# Side-chain substitutions at a nanobody interface with a PE-PPE domain-containing protein

The target was a PE-PPE domain-containing protein from *Mycolicibacterium*.

Target sequence: MVSTVLTLGGLNYGIADRVGKAMSGYASKADRVIVKYPQSASPKSIPAGVEALDLALRSALSNASGPIDVVAHSQGAEVVSEWLEQHARRPDAAPADRLRFILLGNPRRRFGGTGTRGLDGKPLRRTPDDTQYTVLDIARAYDGWCNGDGWPAEKLTMVKKARLLGGRFIDHLDYSDVNINTAQVRSRVGNTTYLVAP

Starting nanobody, numbered sequentially along the chain: EVQLVESGGGLVQPGGSLTLSCAASGFNVEVFHMAWYRQAPGKKRELVAGIYNHGSTKYMDSVKGRFTISRDNAKNSVYLQMNSLRAEDTAVYYCARGPHSDFSTGFAPHWGQGTLVTVSS

Here is the predicted structure of the unmutated complex.
Amino acid sequence: MVSTVLTLGGLNYGIADRVGKAMSGYASKADRVIVKYPQSASPKSIPAGVEALDLALRSALSNASGPIDVVAHSQGAEVVSEWLEQHARRPDAAPADRLRFILLGNPRRRFGGTGTRGLDGKPLRRTPDDTQYTVLDIARAYDGWCNGDGWPAEKLTMVKKARLLGGRFIDHLDYSDVNINTAQVRSRVGNTTYLVAP
Amino acid sequence: EVQLVESGGGLVQPGGSLTLSCAASGFNVEVFHMAWYRQAPGKKRELVAGIYNHGSTKYMDSVKGRFTISRDNAKNSVYLQMNSLRAEDTAVYYCARGPHSDFSTGFAPHWGQGTLVTVSS
């Protein structure tokens, strides 16, 4: 049985397929379904993404009998976060063992990303980690969009803080070398596992 | 590279017990769902028991109450404790990285070589 992998890219207006390259092309080696949404700075982008994701999940669940992965990078992980908030507790929610979410560079990451703010400077609603679904939340160590406070305080030097800020423009944009097999577990809350990769 | 090595199979009388072990290398078992499958001669491979990365377990109906799947993250290993064995439990048992991973039937899956369990008087 071949697994279906839905993908959501980040804010880039659809110009680059960064999520398709993530984890050594994990999704590109599978039966991939691209969830198309604006991927823009517009406040309409994430809500449109939630609608597109929900439609794509309903279709995939109807057409496949096996588990479905959702791999989401950056703004795509924000879309997944909102989908989880709106749909996970519904009486007609898909069975827990049908879906797994893999979030890469998630700005709404609860562990290690609590200081991350939206583009408007406001606090972000955090990804629920109390749902029935398996979530792997993976941050690169120096991705300042999702792991800015994921270091022990005594180890967070001014040099590392500067590195994290730079990582918002470098490490955040490249999850291609992330190895899910060797990523390190930092925390687990319910069905969510928070991982760090170099 | 991902490897799974099963052990602990053998010949056992009905009502007996066995513990199967699965030593994993190349990945952390605690990140993935892990499972035991079995295949009897002339039959399709079937799920026996699974353990989710968060620790919850599931079992096929015919083994509930008799089999227990467990995981030791420090040893990077997965176990299947089989009690009250019956003749119909005779099969080759395979450790696998769970249903949210590489279960493609068209590829070499992340499976071990299998360990034979024979339940016979």

All structures and effects described here were computed from predicted models of the binding interface, and none was measured.

## CDR2 and the target loop at Asn191

In round 1, the CDR2 substitution H54N was predicted to stabilize the complex greatly, and this variant replaced the starting design as the reference for further substitutions. Binder His54 had both rested against target Asn191 and hydrogen-bonded to it, whereas Asn54 kept only the hydrogen bond. Binder Phe32 also lost its contact with target Asn181, and binder Lys58 its salt bridge to target Asp97. A compact amide may have suited this loop better than an imidazole ring, but the contacts did not explain the gain.

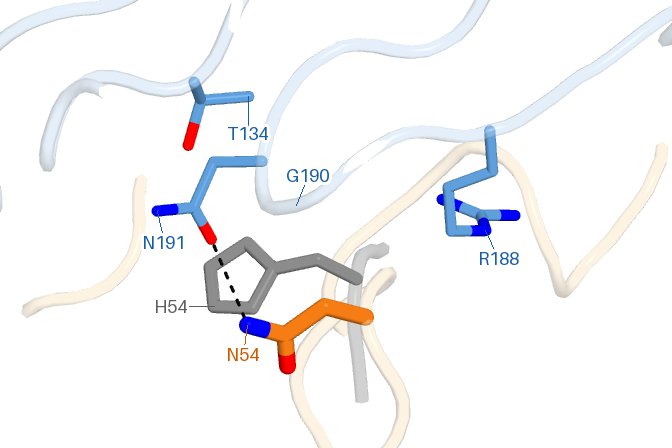
H54N beside target Arg188, Gly190 and Asn191, with the old side chain in gray, the new one in orange and target residues in blue. Throughout, dashed lines are the polar contacts of just the one model drawn; the description keeps to bonds found in a majority of the models.

## Packing surfaces of CDR3 and CDR1

Round 2 introduced H100Y in CDR3, and the modelled interface deteriorated sharply. In the reference, binder His100 lay against target Pro67 and Arg98. The tyrosine variant could not be placed reliably on the target, so its contacts were unknown. An aromatic ring alone was apparently insufficient, perhaps because the site depended on the size and hydrogen-bonding pattern of histidine.

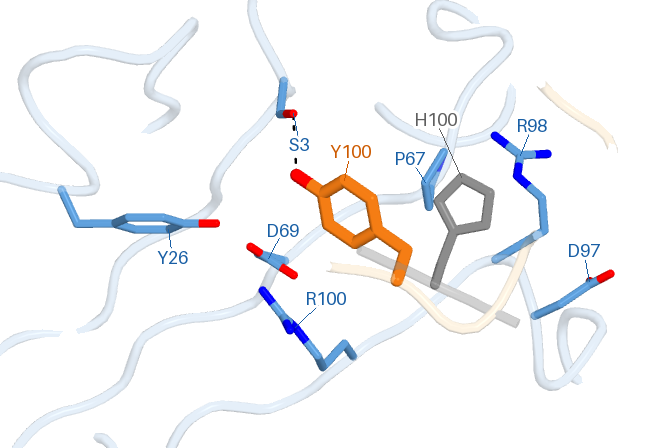
H100Y among target Pro67, Asp69, Asp97, Arg98 and Arg100.

V31I, made in CDR1 in round 3, was predicted to improve binding and joined H54N in the reference. Binder Val31 had touched Leu136 and Leu195 on the target's strands, while Ile31 touched only Leu195 in this model. Nearby, binder Asn28 gained a backbone-to-backbone hydrogen bond with target Asn181, and binder Phe32 regained its contact with that residue. The longer aliphatic side chain may have preserved hydrophobic packing while seating the rest of the loop more favorably.

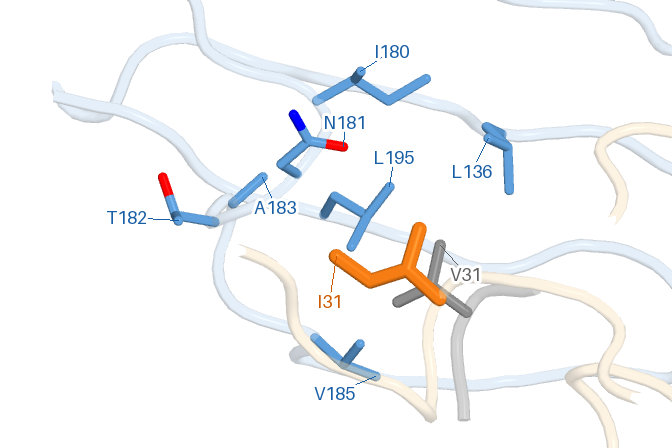
V31I with target Leu136, Asn181, Val185 and Leu195.

The CDR3 substitution of round 4, F107T, was predicted to destabilize the complex severely. Binder Phe107 had covered target Met1 and the loop residues Ser65, Gly66 and Pro67. With threonine, no dependable binding arrangement emerged. Glycine and proline offer a shallow surface suited to a flat ring, which a short, partly polar side chain probably could not span.

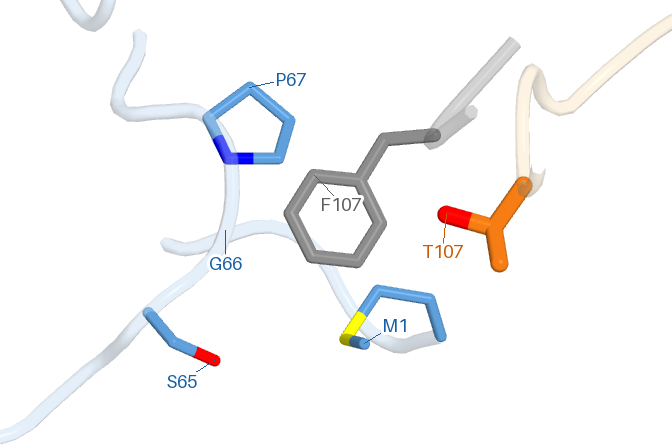
F107T, overlaid on the reference pose, beside target Met1, Ser65, Gly66 and Pro67.

Round 5 combined E30N in CDR1 with S104D and F107N in CDR3, a set predicted to impair binding greatly. Binder Glu30 had packed against target Val185 and used its backbone to hydrogen-bond with target Arg188. Binder Ser104 had no consistent partner, and Phe107 had occupied the patch around target Pro67. The variant's position was uncertain. Loss of the phenyl ring was a plausible cause in light of round 4, although the three effects could not be separated.

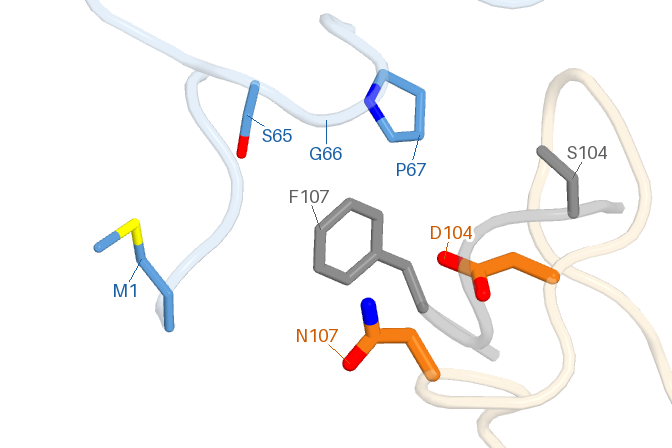
F107N and S104D with target Met1, Ser65, Gly66 and Pro67.

With H33N in CDR1, in round 6, the modelled interface deteriorated markedly. Binder His33 had formed a hydrogen bond with Thr134 in a target loop, and the asparagine variant gave no trustworthy model of the complex. Asparagine can also donate and accept hydrogen bonds, so the reach or ring shape of histidine may have mattered as much as its polarity.

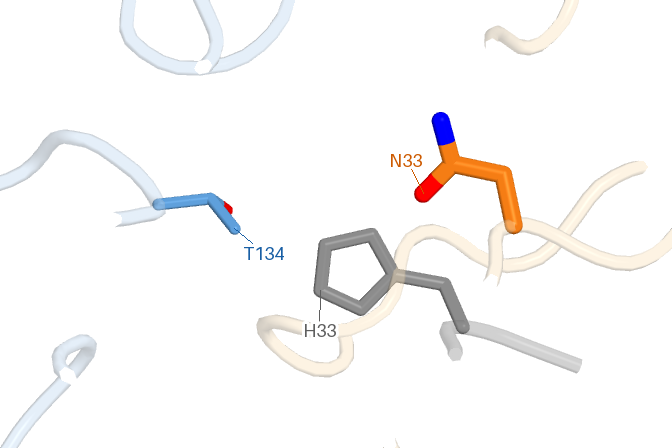
H33N next to target Thr134.

In round 7, N28Q and I31Y in CDR1, together with D102R in CDR3, were predicted to destabilize the complex strongly. Binder Asn28 had hydrogen-bonded to the backbone of target Asn181 and Ala183, and binder Ile31 had met target Leu195. Binder Asp102 had lain against target Asp97, the two joined through their backbones. All three replacements were larger and might have crowded these close contacts, but the variant's orientation was unresolved and no single substitution could be blamed.

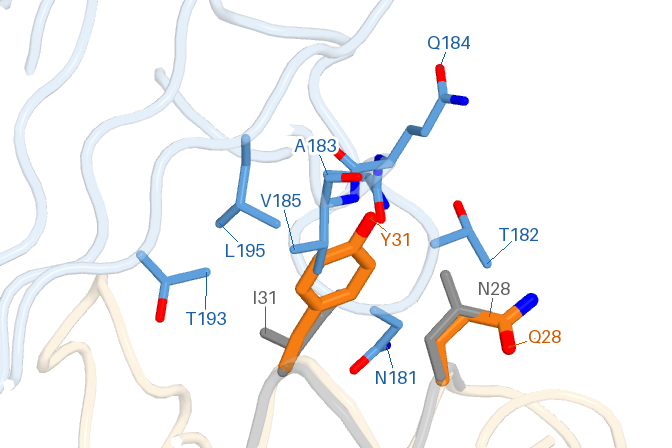
I31Y and N28Q, superimposed on the reference pose, near target Asn181, Ala183, Val185 and Leu195.

## The CDR3 prolines and CDR1 position 28

Round 8 tested P109S in CDR3, which left the modelled interface essentially unchanged and was not carried forward. Neither proline nor serine made a persistent contact with the target, and elsewhere binder Phe107 lost its contact with target Ser65. The backbone restraint imposed by proline seemed to matter little at this position.

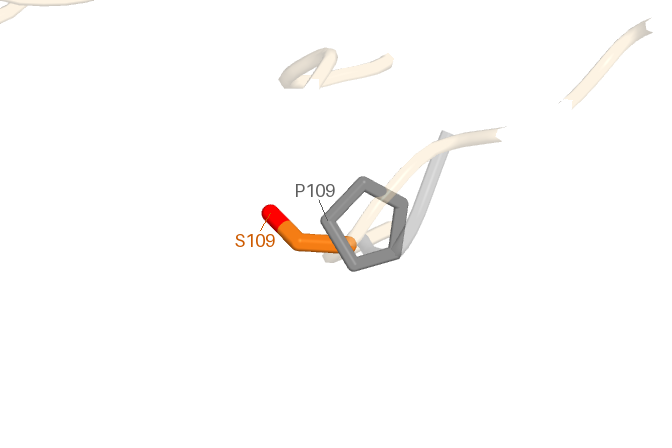
P109S, with no target residue near enough to be drawn.

The CDR1 substitution N28T was predicted to impair binding in round 9, so asparagine stayed. Binder Thr28 retained the main-chain hydrogen bond with target Asn181 but lost the bond that Asn28 had made to the backbone of target Ala183. New contacts between binder Phe107 and target Val2 and Ser3 did not compensate. The shorter, branched threonine probably could not put a polar group where the amide had been.

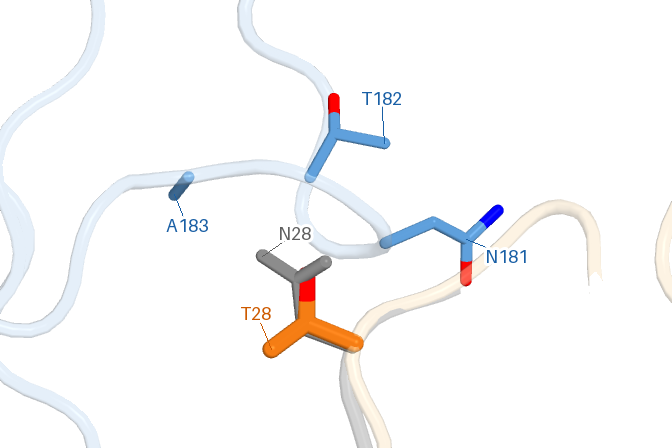
N28T alongside target Asn181, Thr182 and Ala183.

In round 10, P99E in CDR3 was predicted to leave binding about the same, and the reference was retained. Binder Pro99 had only grazed target Arg100, whereas Glu99 lay against it and formed a salt bridge. Binder His100 also gained a hydrogen bond to target Asp69 and a contact with target Leu99. These additions brought no clear benefit, possibly because desolvating the charges and freeing the proline backbone offset them.

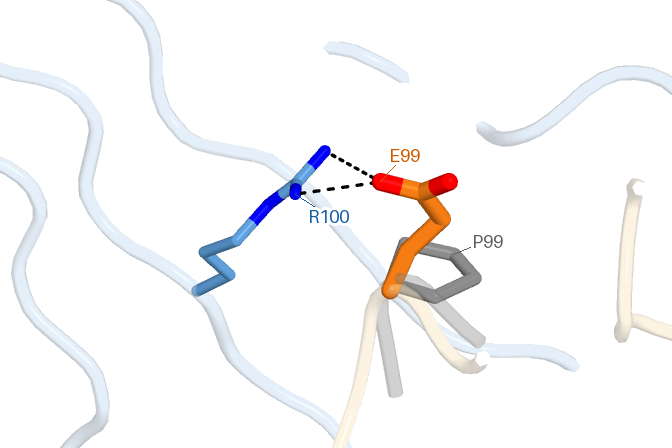
P99E beside target Arg100.

## Contacts around target Pro67, Asn181 and Leu195

Round 11 brought together R97N, H100N and F107L, all in CDR3, and the modelled interface deteriorated severely. Binder Arg97 had hydrogen-bonded to target Asn181. Binder His100 had contacted target Pro67 and Arg98 and bonded to the backbone of target Asp97, while binder Phe107 had covered the adjoining loop patch. No reliable placement was found for the variant. Because several contacts were altered at once, this round did not show whether leucine alone could replace Phe107.

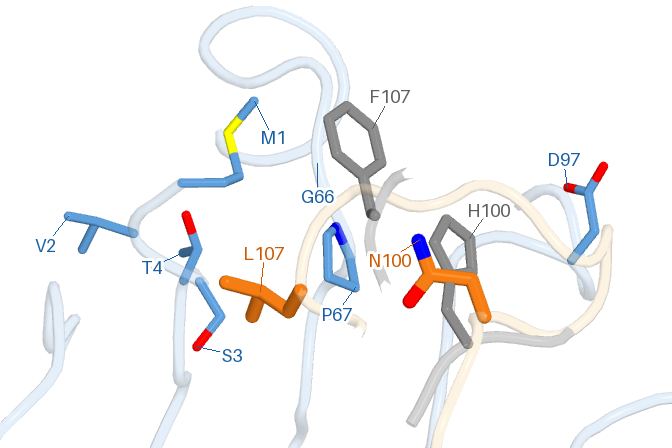
H100N and F107L, laid over the reference pose, with target Met1, Gly66, Pro67 and Asp97.

I31N, in CDR1, was predicted to impair binding greatly in round 12. Binder Ile31 had made a hydrophobic contact with target Leu195, and the asparagine variant lacked a well-defined binding mode. The two side chains are broadly similar in length, which pointed to the cost of placing a polar amide against a nonpolar surface.

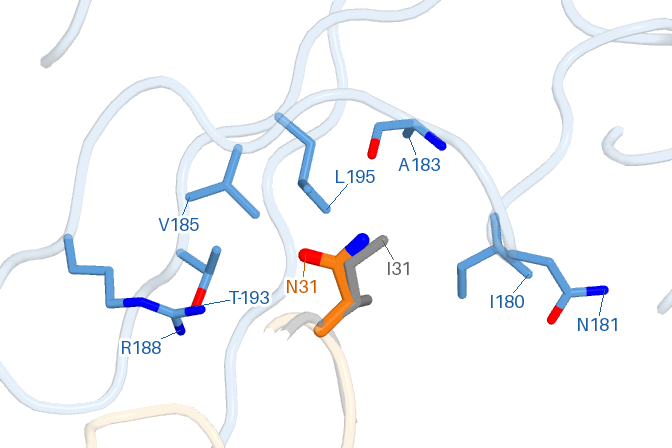
I31N, overlaid on the reference pose, near target Ile180, Val185, Thr193 and Leu195.

Round 13 placed I31D at the same position and was predicted to destabilize the complex substantially. The prediction was too uncertain to show what replaced the contact with target Leu195. A carboxylate is costly to bury beside leucine, and the series as a whole suggested a preference for a medium-sized aliphatic side chain at binder position 31.

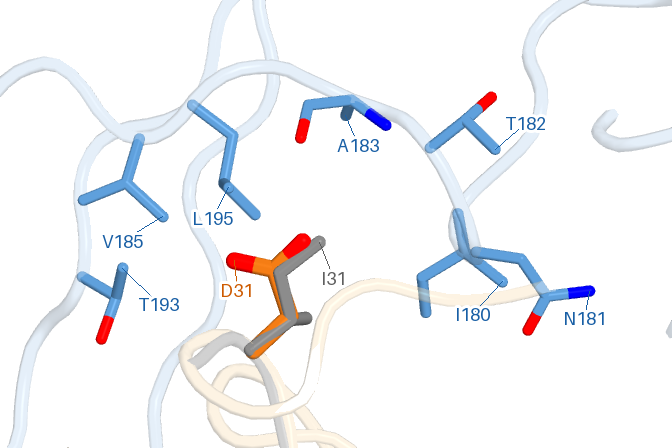
I31D, superimposed on the reference pose, near target Ile180, Ala183, Val185 and Leu195.

Under R97T, the CDR3 substitution of round 14, the modelled interface deteriorated steeply. Binder Arg97 had supplied a hydrogen bond to target Asn181, and how the threonine variant would sit on the target remained unclear. Threonine was probably too short to reach the same partner, although arginine might also have helped to maintain the shape of CDR3.

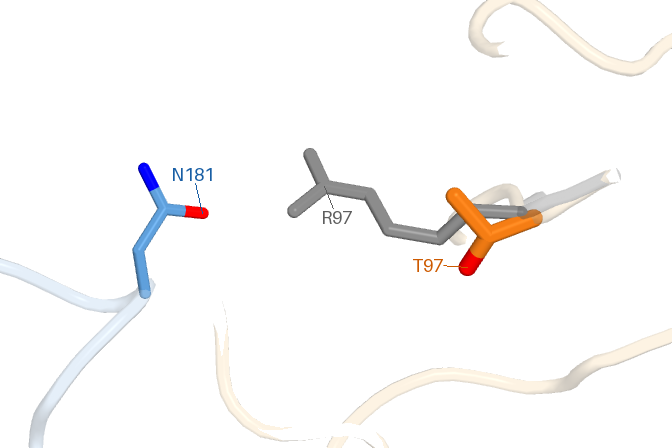
R97T, laid over the reference pose, with target Asn181.

Round 15 examined H100N alone, which was predicted to impair binding severely. The contacts of binder His100 with target Pro67, Arg98 and the Asp97 backbone had no dependable counterpart in the variant's uncertain model. This substitution could therefore have sufficed for the result of round 11. Since neither a larger aromatic residue nor a smaller polar one was tolerated, the site appeared to need a compact ring that could also form hydrogen bonds.

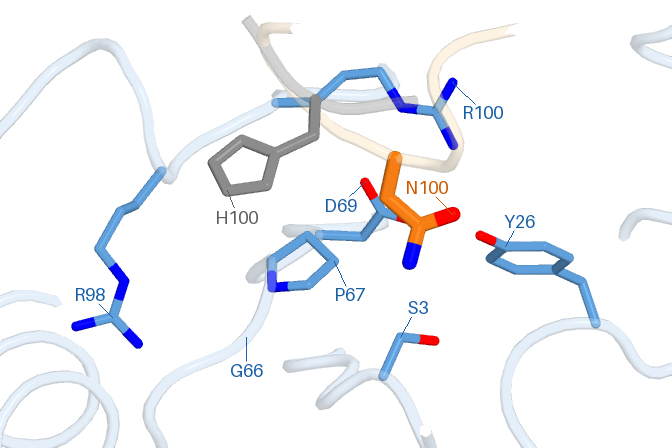
H100N, overlaid on the reference pose, among target Pro67, Asp69, Arg98 and Arg100.

## CDR3 and the target helix at Asp97

In round 16, the CDR3 substitutions D102N, T105P and P109S were together predicted to stabilize the complex greatly, and all three entered the reference. Like Asp102, binder Asn102 rested against target Asp97, but a hydrogen bond involving a side chain replaced the one between their backbones. Binder positions 105 and 109 had no lasting target contact before or after. Binder His100 gained contacts with target Ile68 and Leu99 and a hydrogen bond to target Asp69. Meanwhile, binder Phe32 lost its contacts with target Ile180 and Asn181, and binder Phe107 its contact with target Ser65.

Removing a negative charge beside target Asp97 may have relieved repulsion, and Pro105 may have stiffened the binder loop. Neither substitution was tested alone, however, and P109S by itself had been neutral, so the gain could be assigned only to the combination.

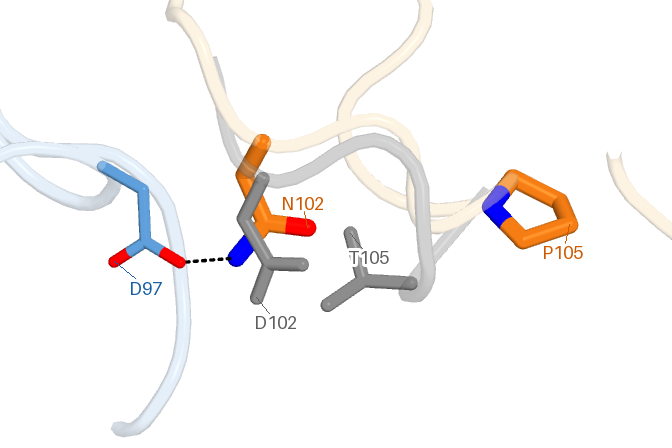
D102N and T105P with target Asp97.

## The interface favored by the predictions

The round 16 variant ranked highest overall. It carried V31I, H54N, D102N, T105P and P109S, had a confidently modelled interface, and was predicted to bind far better than the starting design.

Its sequence was: EVQLVESGGGLVQPGGSLTLSCAASGFNVEIFHMAWYRQAPGKKRELVAGIYNNGSTKYMDSVKGRFTISRDNAKNSVYLQMNSLRAEDTAVYYCARGPHSNFSPGFASHWGQGTLVTVSS

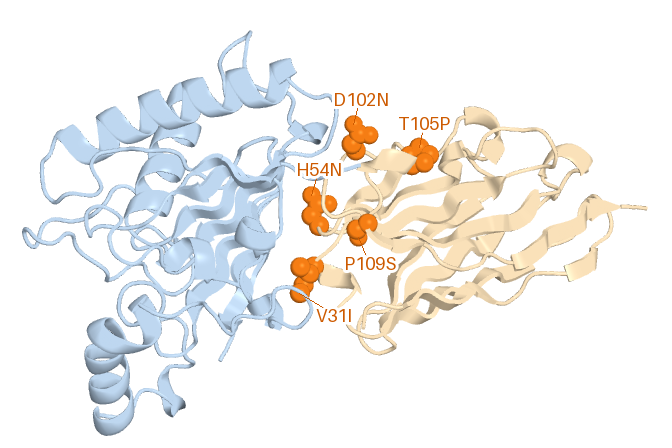
The whole final complex, with the target in pale blue, the binder in pale orange and side chains that differ from the start as orange spheres.

In CDR1, the predictions favored an aliphatic residue at position 31, isoleucine more than valine, against target Leu136 and Leu195. They also favored Asn28 for bonding to the target backbone at Asn181 and Ala183, and His33 opposite target Thr134. In CDR2, the small amide of Asn54 was preferred to histidine beside target Arg188, Gly190 and Asn191. Binder Phe27, Glu30 and Asn53 also contacted the target, but their individual requirements were not established.

In CDR3, the models favored the long hydrogen-bond donor Arg97 toward target Asn181, the imidazole of His100 among target Pro67, Ile68, Asp69, Leu99 and Arg100, and the ring of Phe107 over target Gly66 and Pro67. A neutral Asn102 beside target Asp97 was favored in company with binder Pro105 and Ser109.

The predictions argued against polar or acidic residues at binder position 31, threonine at 28, 97 or 107, asparagine in place of His33 or His100, and tyrosine at 100. An added salt bridge from binder position 99 offered no predicted advantage, which suggested that matching the size and polarity of each side chain to its site mattered more than accumulating contacts.